Changing a minibinder one side chain at a time

The target is a thioredoxin domain-containing protein from Euphyllophyta, and the sequence given may be a single domain of it.

Target sequence: MTSEVLPIGSRAPYFELPEPATGNTWRLDNFSDKQALLVMFICNHCPYVVHLKKAFTDFAKDYLSKGLGIVAISSNSIKSHPQDGPQFMAADAKQYGYPFPYVYDESQSVAKAYGAVCTPDLFLFKKVADGFVLVYHGQFDDSRPRNGQPVTGKDMRAAVDCVLSGNEITFPPKPCVGCSIKWA

Starting binder: QRSFDELFNEFFEEGRYSVLSDLEERYGLSPEQMVELNRVAYEAMLEYLDADEALRYIERYAEEKLAQ

Predicted starting complex, target first:
Amino acid sequence: MTSEVLPIGSRAPYFELPEPATGNTWRLDNFSDKQALLVMFICNHCPYVVHLKKAFTDFAKDYLSKGLGIVAISSNSIKSHPQDGPQFMAADAKQYGYPFPYVYDESQSVAKAYGAVCTPDLFLFKKVADGFVLVYHGQFDDSRPRNGQPVTGKDMRAAVDCVLSGNEITFPPKPCVGCSIKWA
Amino acid sequence: QRSFDELFNEFFEEGRYSVLSDLEERYGLSPEQMVELNRVAYEAMLEYLDADEALRYIERYAEEKLAQ
Repeated sequence: MTSEVLPIGSRAPYFELPEPATGNTWRLDNFSDKQALLVMFICNHCPYVVHLKKAFTDFAKDYLSKGLGIVAISSNSIKSHPQDGPQFMAADAKQYGYPFPYVYDESQSVAKAYGAVCTPDLFLFKKVADGFVLVYHGQFDDSRPRNGQPVTGKDMRAAVDCVLSGNEITFPPKPCVGCSIKWA
Repeated sequence: QRSFDELFNEFFEEGRYSVLSDLEERYGLSPEQMVELNRVAYEAMLEYLDADEALRYIERYAEEKLAQ
């Protein structure tokens, strides 16, 4: 699972995925007017994601007006985890007030193209002339269930601030910790 | 910390079906009830160091508070 990590500088793989909450379809190029794009692999049930869901909304409210695009993707198999499926995704997005699209990767081909392995798995891209390039692949913050650290988004906020200011991200990313993606 | 990891692995990383999906099917839980149950399961995992205690709490919650 670790040998297929999408390298820094890689182009954002294409996606075209349905948003269960609205019936809209979201494509990579829908974010072409943004200065940065955060692609978040998440799900409904994972406690590492539940730990962060409210903060994802707060973080998004701080940055969506500043040129950051955000898309959340669930790639979990509904054969093994039907509670991660589309109607449950719609309810989750509503309950937590996600101000970004939460889209369903039924074929899991998007997760595979990104080399995503867990939830949360967070990929931050910078806009370039003809797409997006990966600049940060790492944790939201140091907070984990039971570790006493507040959920602040410290690491992701620092990374996004760099990209939006036109600066290099100079701190080493720490890996995401989460549930394994549930493959079919 | 180890108990949380064991509970996490038992419910979310291992097996073909999660306990949460079993409870959804058993009680016919709505999508809104499953949002609540996911939160309750997370909170139980924070509260209890023992997987069996957390599981019993989650199952009782679903039966007593969510089931029709």

All structures and effects described here rest on a computer model's assessment of the interface, not on measurement.

The first step is V35F, in the binder's third helix, and it is predicted to diminish binding sharply compared with the starting design, our initial reference. V35 rests against A91, D92 and Q95 on a target helix. With phenylalanine there, the model finds no placement of the binder that it can trust, so no new contacts can be read. A plausible inference is that the ring is too large for a spot where two helices meet closely. Valine stays.

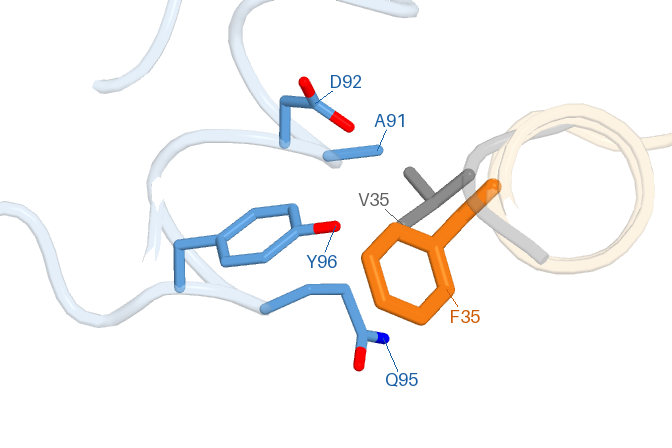
The V35F change beside target A91, D92, Q95 and Y96, with the old side chain in gray, the new one in orange and target residues in blue. Throughout, dashed lines are the polar contacts of just the one model drawn; the text follows the consensus of the predictions, so the two can differ.

L49E, in the binder loop after the third helix, is predicted to be harmless but brings no gain. The leucine only grazes target R146. Glutamate could in principle pair with that positive side chain, yet it forms no lasting contact with the target. Elsewhere, binder N38 gains a hydrogen bond to the backbone of target N44. The reference is unchanged.

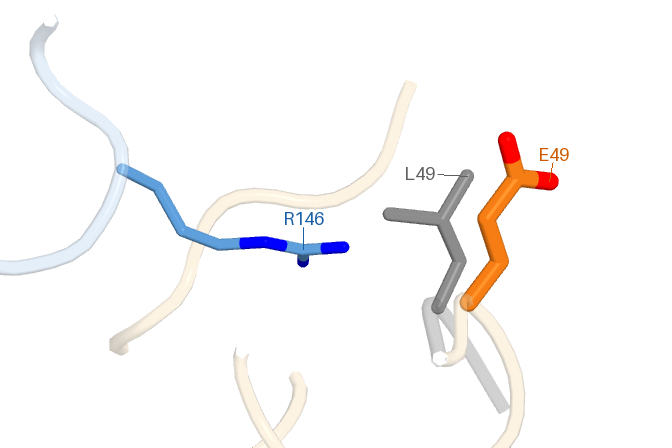
Binder change L49E, shown with target R146.

Y17M, in the binder's second helix, ranks worse. The tyrosine has no consistent target contact in the reference, whereas methionine lies against target H45 and Q83. Binder N38 again bonds to the backbone of target N44, but binder F8 loses touch with target Y48. A new contact at the changed position may thus come at a cost elsewhere, and the tyrosine is kept.

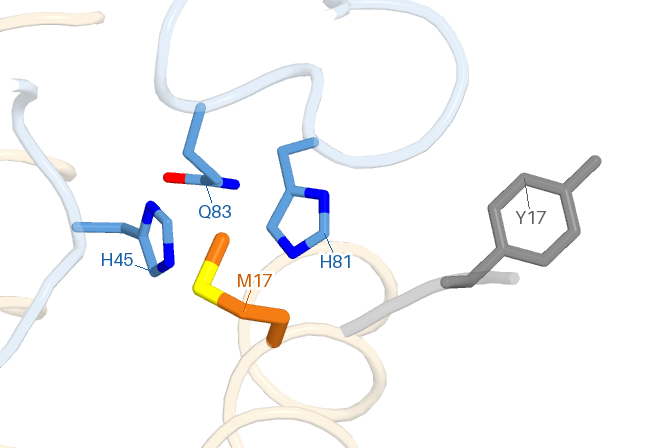
Y17M near target H45, H81 and Q83, with the old binder laid onto the new pose.

Next comes Y42I in the third helix, which is computed to be highly unfavorable. Y42 spans target P47, V50, H51 and P145 and makes a hydrogen bond to H51. Isoleucine is shorter and has no hydroxyl, and it reaches only P47 and V50. Binder F8, S21 and L46 also come away from target Y48, P82 and P145, respectively. New contacts from binder Y17 and S21 to target Q83, and from binder N38 to target N44, do not make up the difference. The site appears to need tyrosine's reach and polar tip, so Y42 remains.

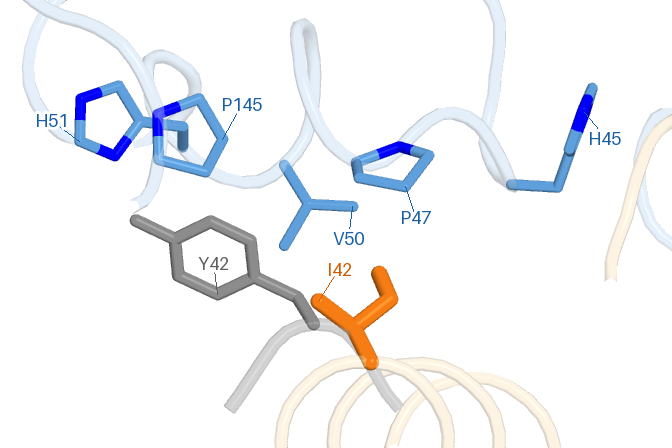
Y42I among target H45, P47, V50, H51 and P145.

L46F, one turn further along that helix, ranks far worse. L46 sits against target P145 and R146 and shares a backbone hydrogen bond with R146. Phenylalanine touches both residues, but the hydrogen bond disappears, and binder F4 loses its hold on target P47 and Y48. The bulkier ring may be disturbing the way the first and third helices sit together on the target. The change is dropped.

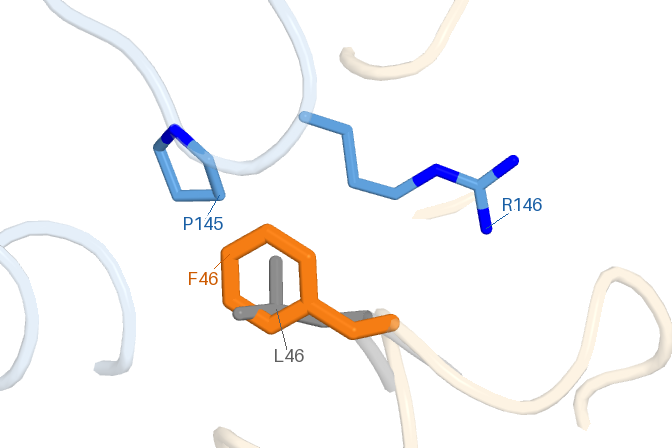
L46F alongside target P145 and R146.

A large drop in binding is predicted for V35I. Isoleucine keeps the valine's contacts with target A91, D92 and Q95 and extends to Y96, while binder S21 gains a hydrogen bond to target Q83. However, the backbone hydrogen bond between binder L46 and target R146 is lost. Taken with V35F, this suggests that even one extra carbon at position 35 can shift the helix enough to matter several turns away. The reference keeps valine.

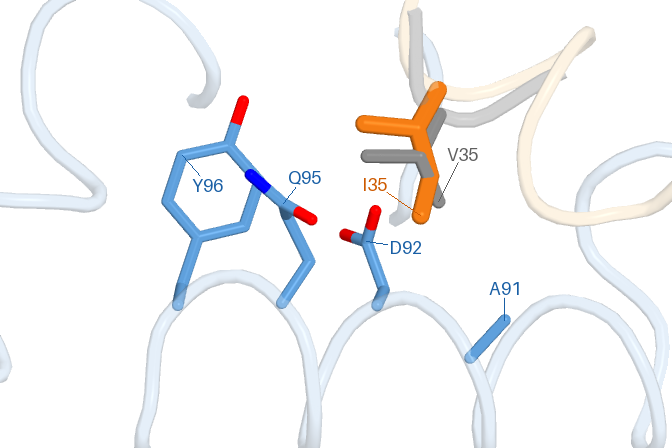
V35I facing target A91, D92, Q95 and Y96.

The step to L46I is predicted to be harmful. Like leucine, isoleucine touches target P145 and R146 and retains the backbone hydrogen bond, so the contacts do not explain the result. Isoleucine branches closer to the backbone and generally suits a helix less well, which may contribute. Leucine is retained.

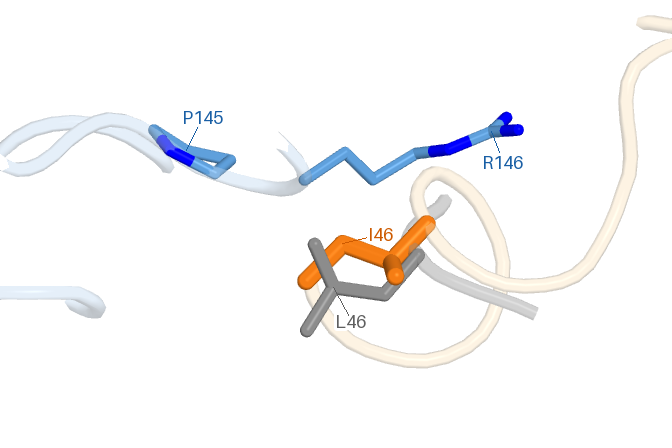
L46I with target P145 and R146.

S18D, in the second helix, is computed to be unfavorable. Neither serine nor aspartate engages the target consistently. The neighboring binder residue Y17 actually gains contact with target H81 and Q83, including a hydrogen bond to Q83, which leaves the decline unexplained by contacts. Aspartate is often a poor fit within a helix, though that is only a possible cause. S18 stays.

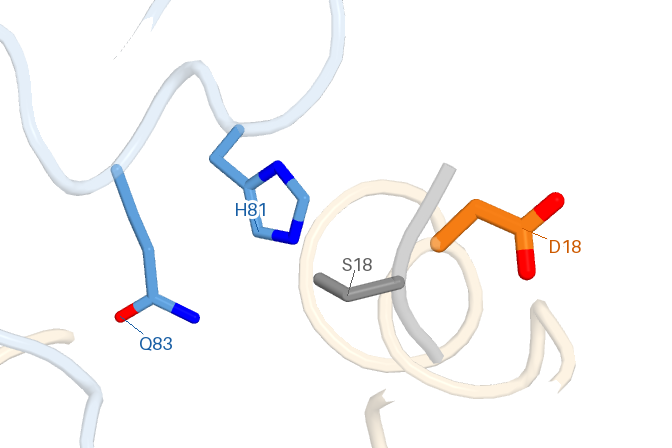
Binder change S18D, drawn with target H81 and Q83.

L29Y, in the loop between the binder's second and third helices, is predicted to diminish binding greatly. Both side chains merely brush target F88, so the interface offers no clear reason. The leucine may help hold the binder's own helices in place, a job that a larger, more polar ring could do poorly. The change is not carried forward.

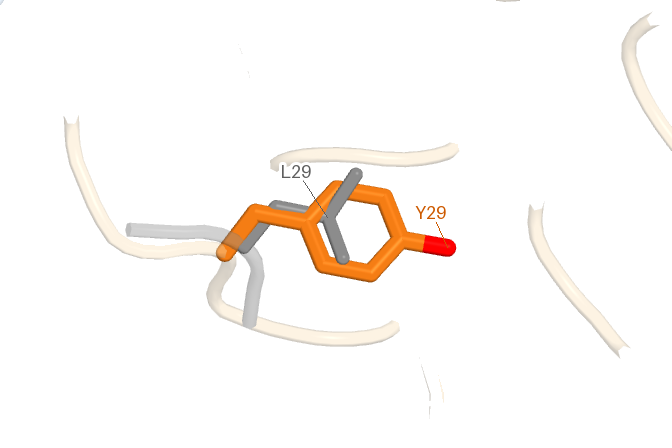
L29Y, with no target residue near enough to be drawn.

With L46E, in the third helix, the design ranks much worse. Glutamate keeps the contact with target P145 and the backbone hydrogen bond to R146, but it no longer lies against R146 and forms no salt bridge with it. Binder Y17 gains contact with target H81, while binder S21 and E24 leave target P82 and F88. Since a ring, a differently branched chain and an acid all fall short, position 46 seems to depend on both the shape and the nonpolar character of leucine. The starting design is still the reference.

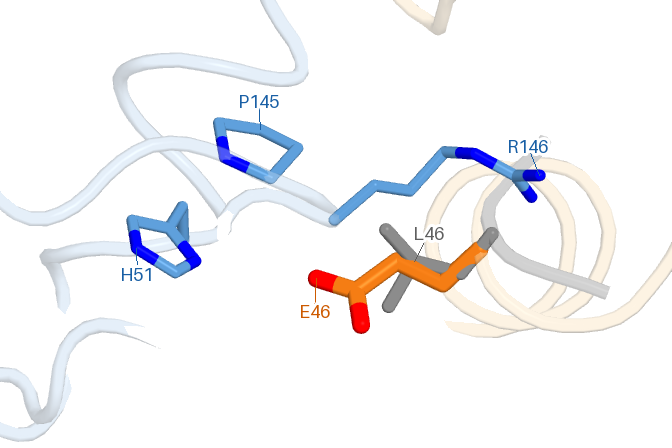
L46E near target H51, P145 and R146.

R16Y, in the second helix, is predicted to boost binding. The arginine has no stable partner on the target, whereas tyrosine settles against target P47. Aromatic rings pair well with the nonpolar ring of proline, which is a likely part of the benefit. Binder Y17 also comes to rest on target H81 and Q83, with a hydrogen bond to the Q83 backbone, while binder S21 and E24 give up target P82 and F88. The design carrying Y16 becomes the reference.

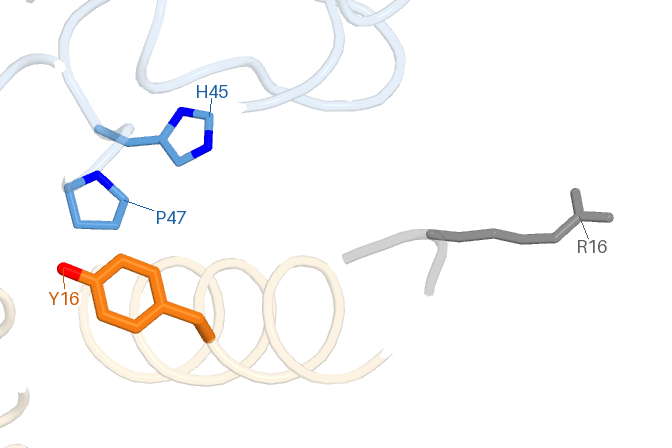
R16Y beside target H45 and P47, with the old binder superimposed on the new pose.

Against this new reference, F8I in the first helix ranks worse. F8 covers target P47 and Y48, but isoleucine leaves both and only skims target R146. Other contacts of this helix go too: binder D5 parts from target Y48, and binder E13 loses target C179 and its salt bridge to K182. A broad aromatic face probably helps seat the whole helix. Phenylalanine is kept.

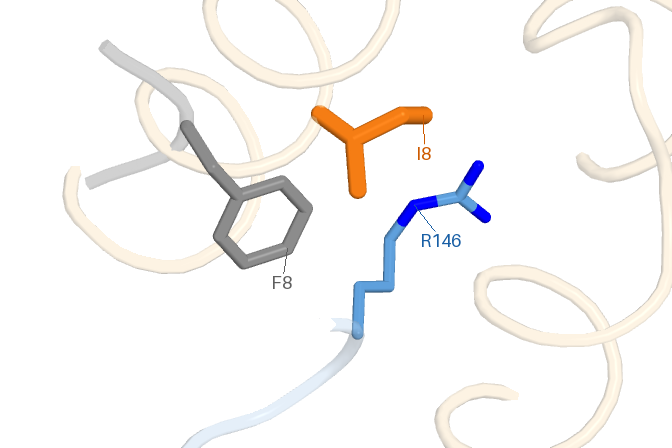
F8I and target R146, with the old binder overlaid on the new pose.

F8Y is computed to be neutral. Tyrosine preserves the contacts with target P47 and Y48 and adds C179, while binder M45 loses its backbone hydrogen bond to target R146. The comparison with isoleucine suggests that the ring is what matters at position 8 and that a hydroxyl is tolerated. With no clear gain, the reference keeps F8.

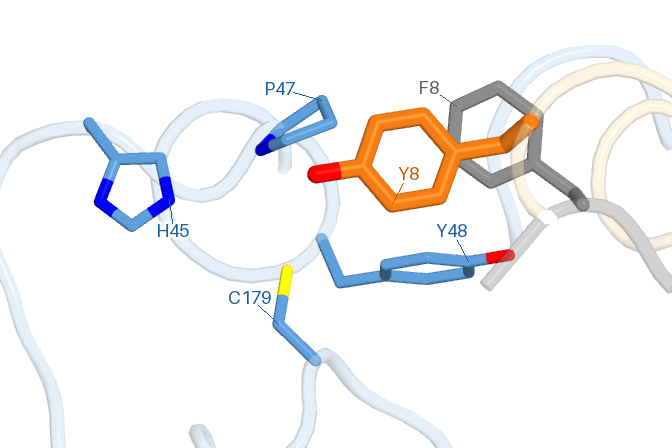
F8Y surrounded by target H45, P47, Y48 and C179.

Also in the first helix, F12E is predicted to be helpful. F12 touched target H45 and P47 in the starting design, but in the reference containing Y16 it has no regular target contact. Glutamate forms a salt bridge with target K182, taking over from binder E13, which loses both K182 and C179. Binder D5 also leaves target Y48, while binder L7 meets target R146 and binder Y16 gains a hydrogen bond to the backbone of target H45. The gain may come from exchanging an idle hydrophobic ring for a well-placed charge. E12 joins Y16 in the reference.

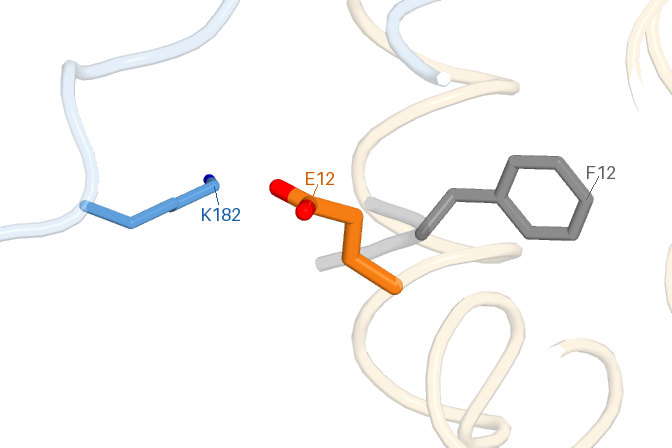
Binder change F12E next to target K182.

L49D, in the loop after the third helix, is computed to be favorable. Where leucine makes only glancing contact with target R146, aspartate forms a salt bridge, and binder V35 additionally reaches target Y96. The glutamate tried here earlier has the same charge but makes no such bridge. Aspartate's shorter chain may position the charge better, although the two changes are made in different references, so length need not be the whole story. The reference now carries Y16, E12 and D49.

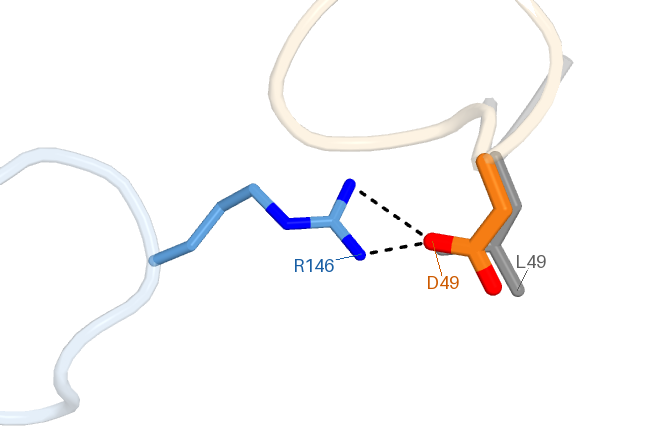
Binder change L49D next to target R146.

Y42V, in the third helix, is predicted to diminish binding. Like isoleucine before it, valine touches target P47 and V50 but loses P145 and H51, along with the hydrogen bond to H51. The salt bridge from binder E12 to target K182 also breaks, as do the hydrogen bonds from binder S21 and L46 to target Q83 and R146. Binder Y16, N38 and L46 pick up contacts with target P47, N44 and R146, respectively, without compensating. Both small branched replacements support the inference that this site needs tyrosine's length and hydroxyl, and Y42 stays.

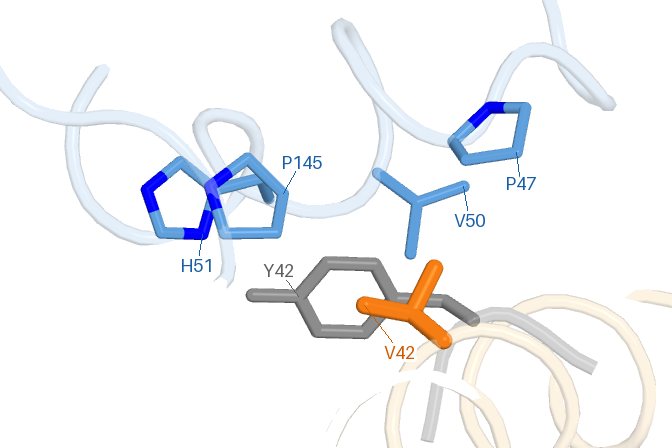
Y42V among target P47, V50, H51 and P145.

S18R, in the second helix, ranks about level with the reference. Arginine, like serine, has no persistent contact with the target. Together with S18D, this suggests that position 18 matters, if at all, through its effect on the binder itself. The serine is left in place.

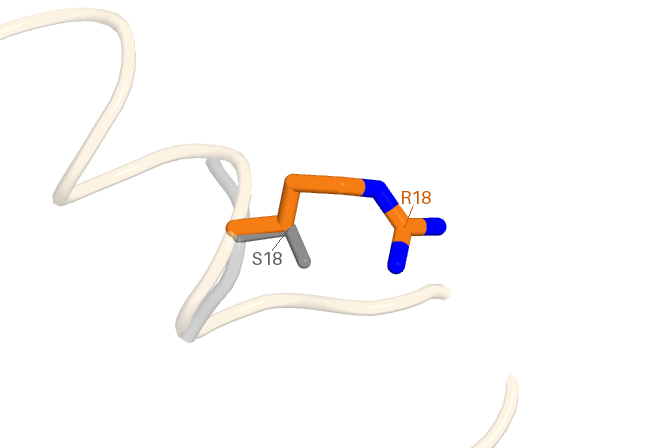
S18R, with no target residue close enough to appear.

F4L, near the start of the first helix, is predicted to be very harmful. F4 lies across target P47, Y48, P145 and R146, while leucine retains only Y48 and P145. Binder L7 also loses target R146, binder Y16 loses its hydrogen bond to the backbone of target H45, and binder E24 slips off target Q83. Leucine is hydrophobic too, so the likely shortfall is the size and flat shape of the ring, which joins two separate stretches of the target. F4 is kept.

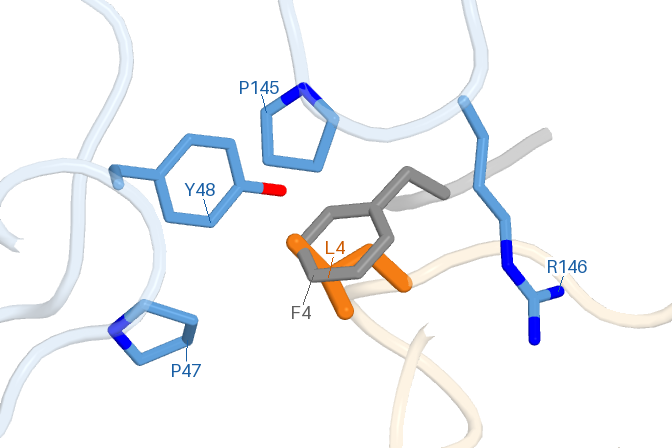
F4L against target P47, Y48, P145 and R146.

The best design overall combines R16Y, F12E and L49D. It ranks far better than the starting design, and its interface is predicted with confidence.

Final binder: QRSFDELFNEFEEEGYYSVLSDLEERYGLSPEQMVELNRVAYEAMLEYDDADEALRYIERYAEEKLAQ

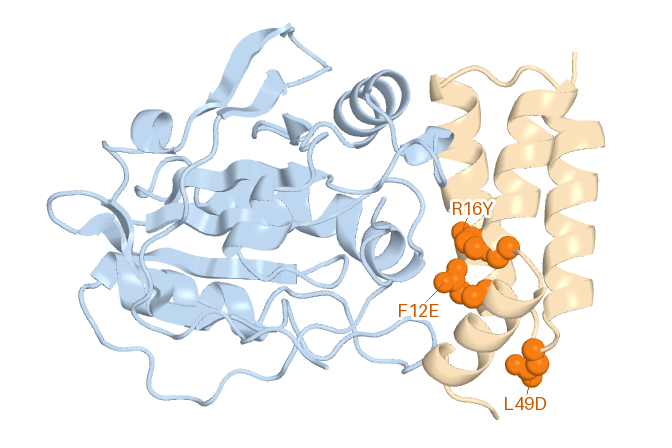
The whole final complex, with the target in pale blue, the binder in pale orange and the side chains that differ from the start as orange spheres.

For this target, the predictions favor aromatic side chains around its P47, Y48 and P145. These are phenylalanine at binder position 4, phenylalanine or tyrosine at 8, and tyrosine at 42, which also hydrogen bonds to target H51. Tyrosine is favored at binder positions 16 and 17 as well, where in the final design it engages the backbone of target H45 and the H81 to Q83 stretch, respectively. Close fits are best served by valine at binder position 35, against the target helix bearing A91 to Y96, and by leucine at 46, beside target P145 and R146. Acids are favored where they can reach a positive partner: glutamate at binder position 12 for target K182, and aspartate at 49 for target R146.

The predictions argue against replacing the binder's rings at 4, 8, 17 or 42 with the aliphatic side chains tried, enlarging V35, or exchanging L46. They also disfavor tyrosine at binder position 29 and aspartate at 18, even though those positions have little or no contact with the target.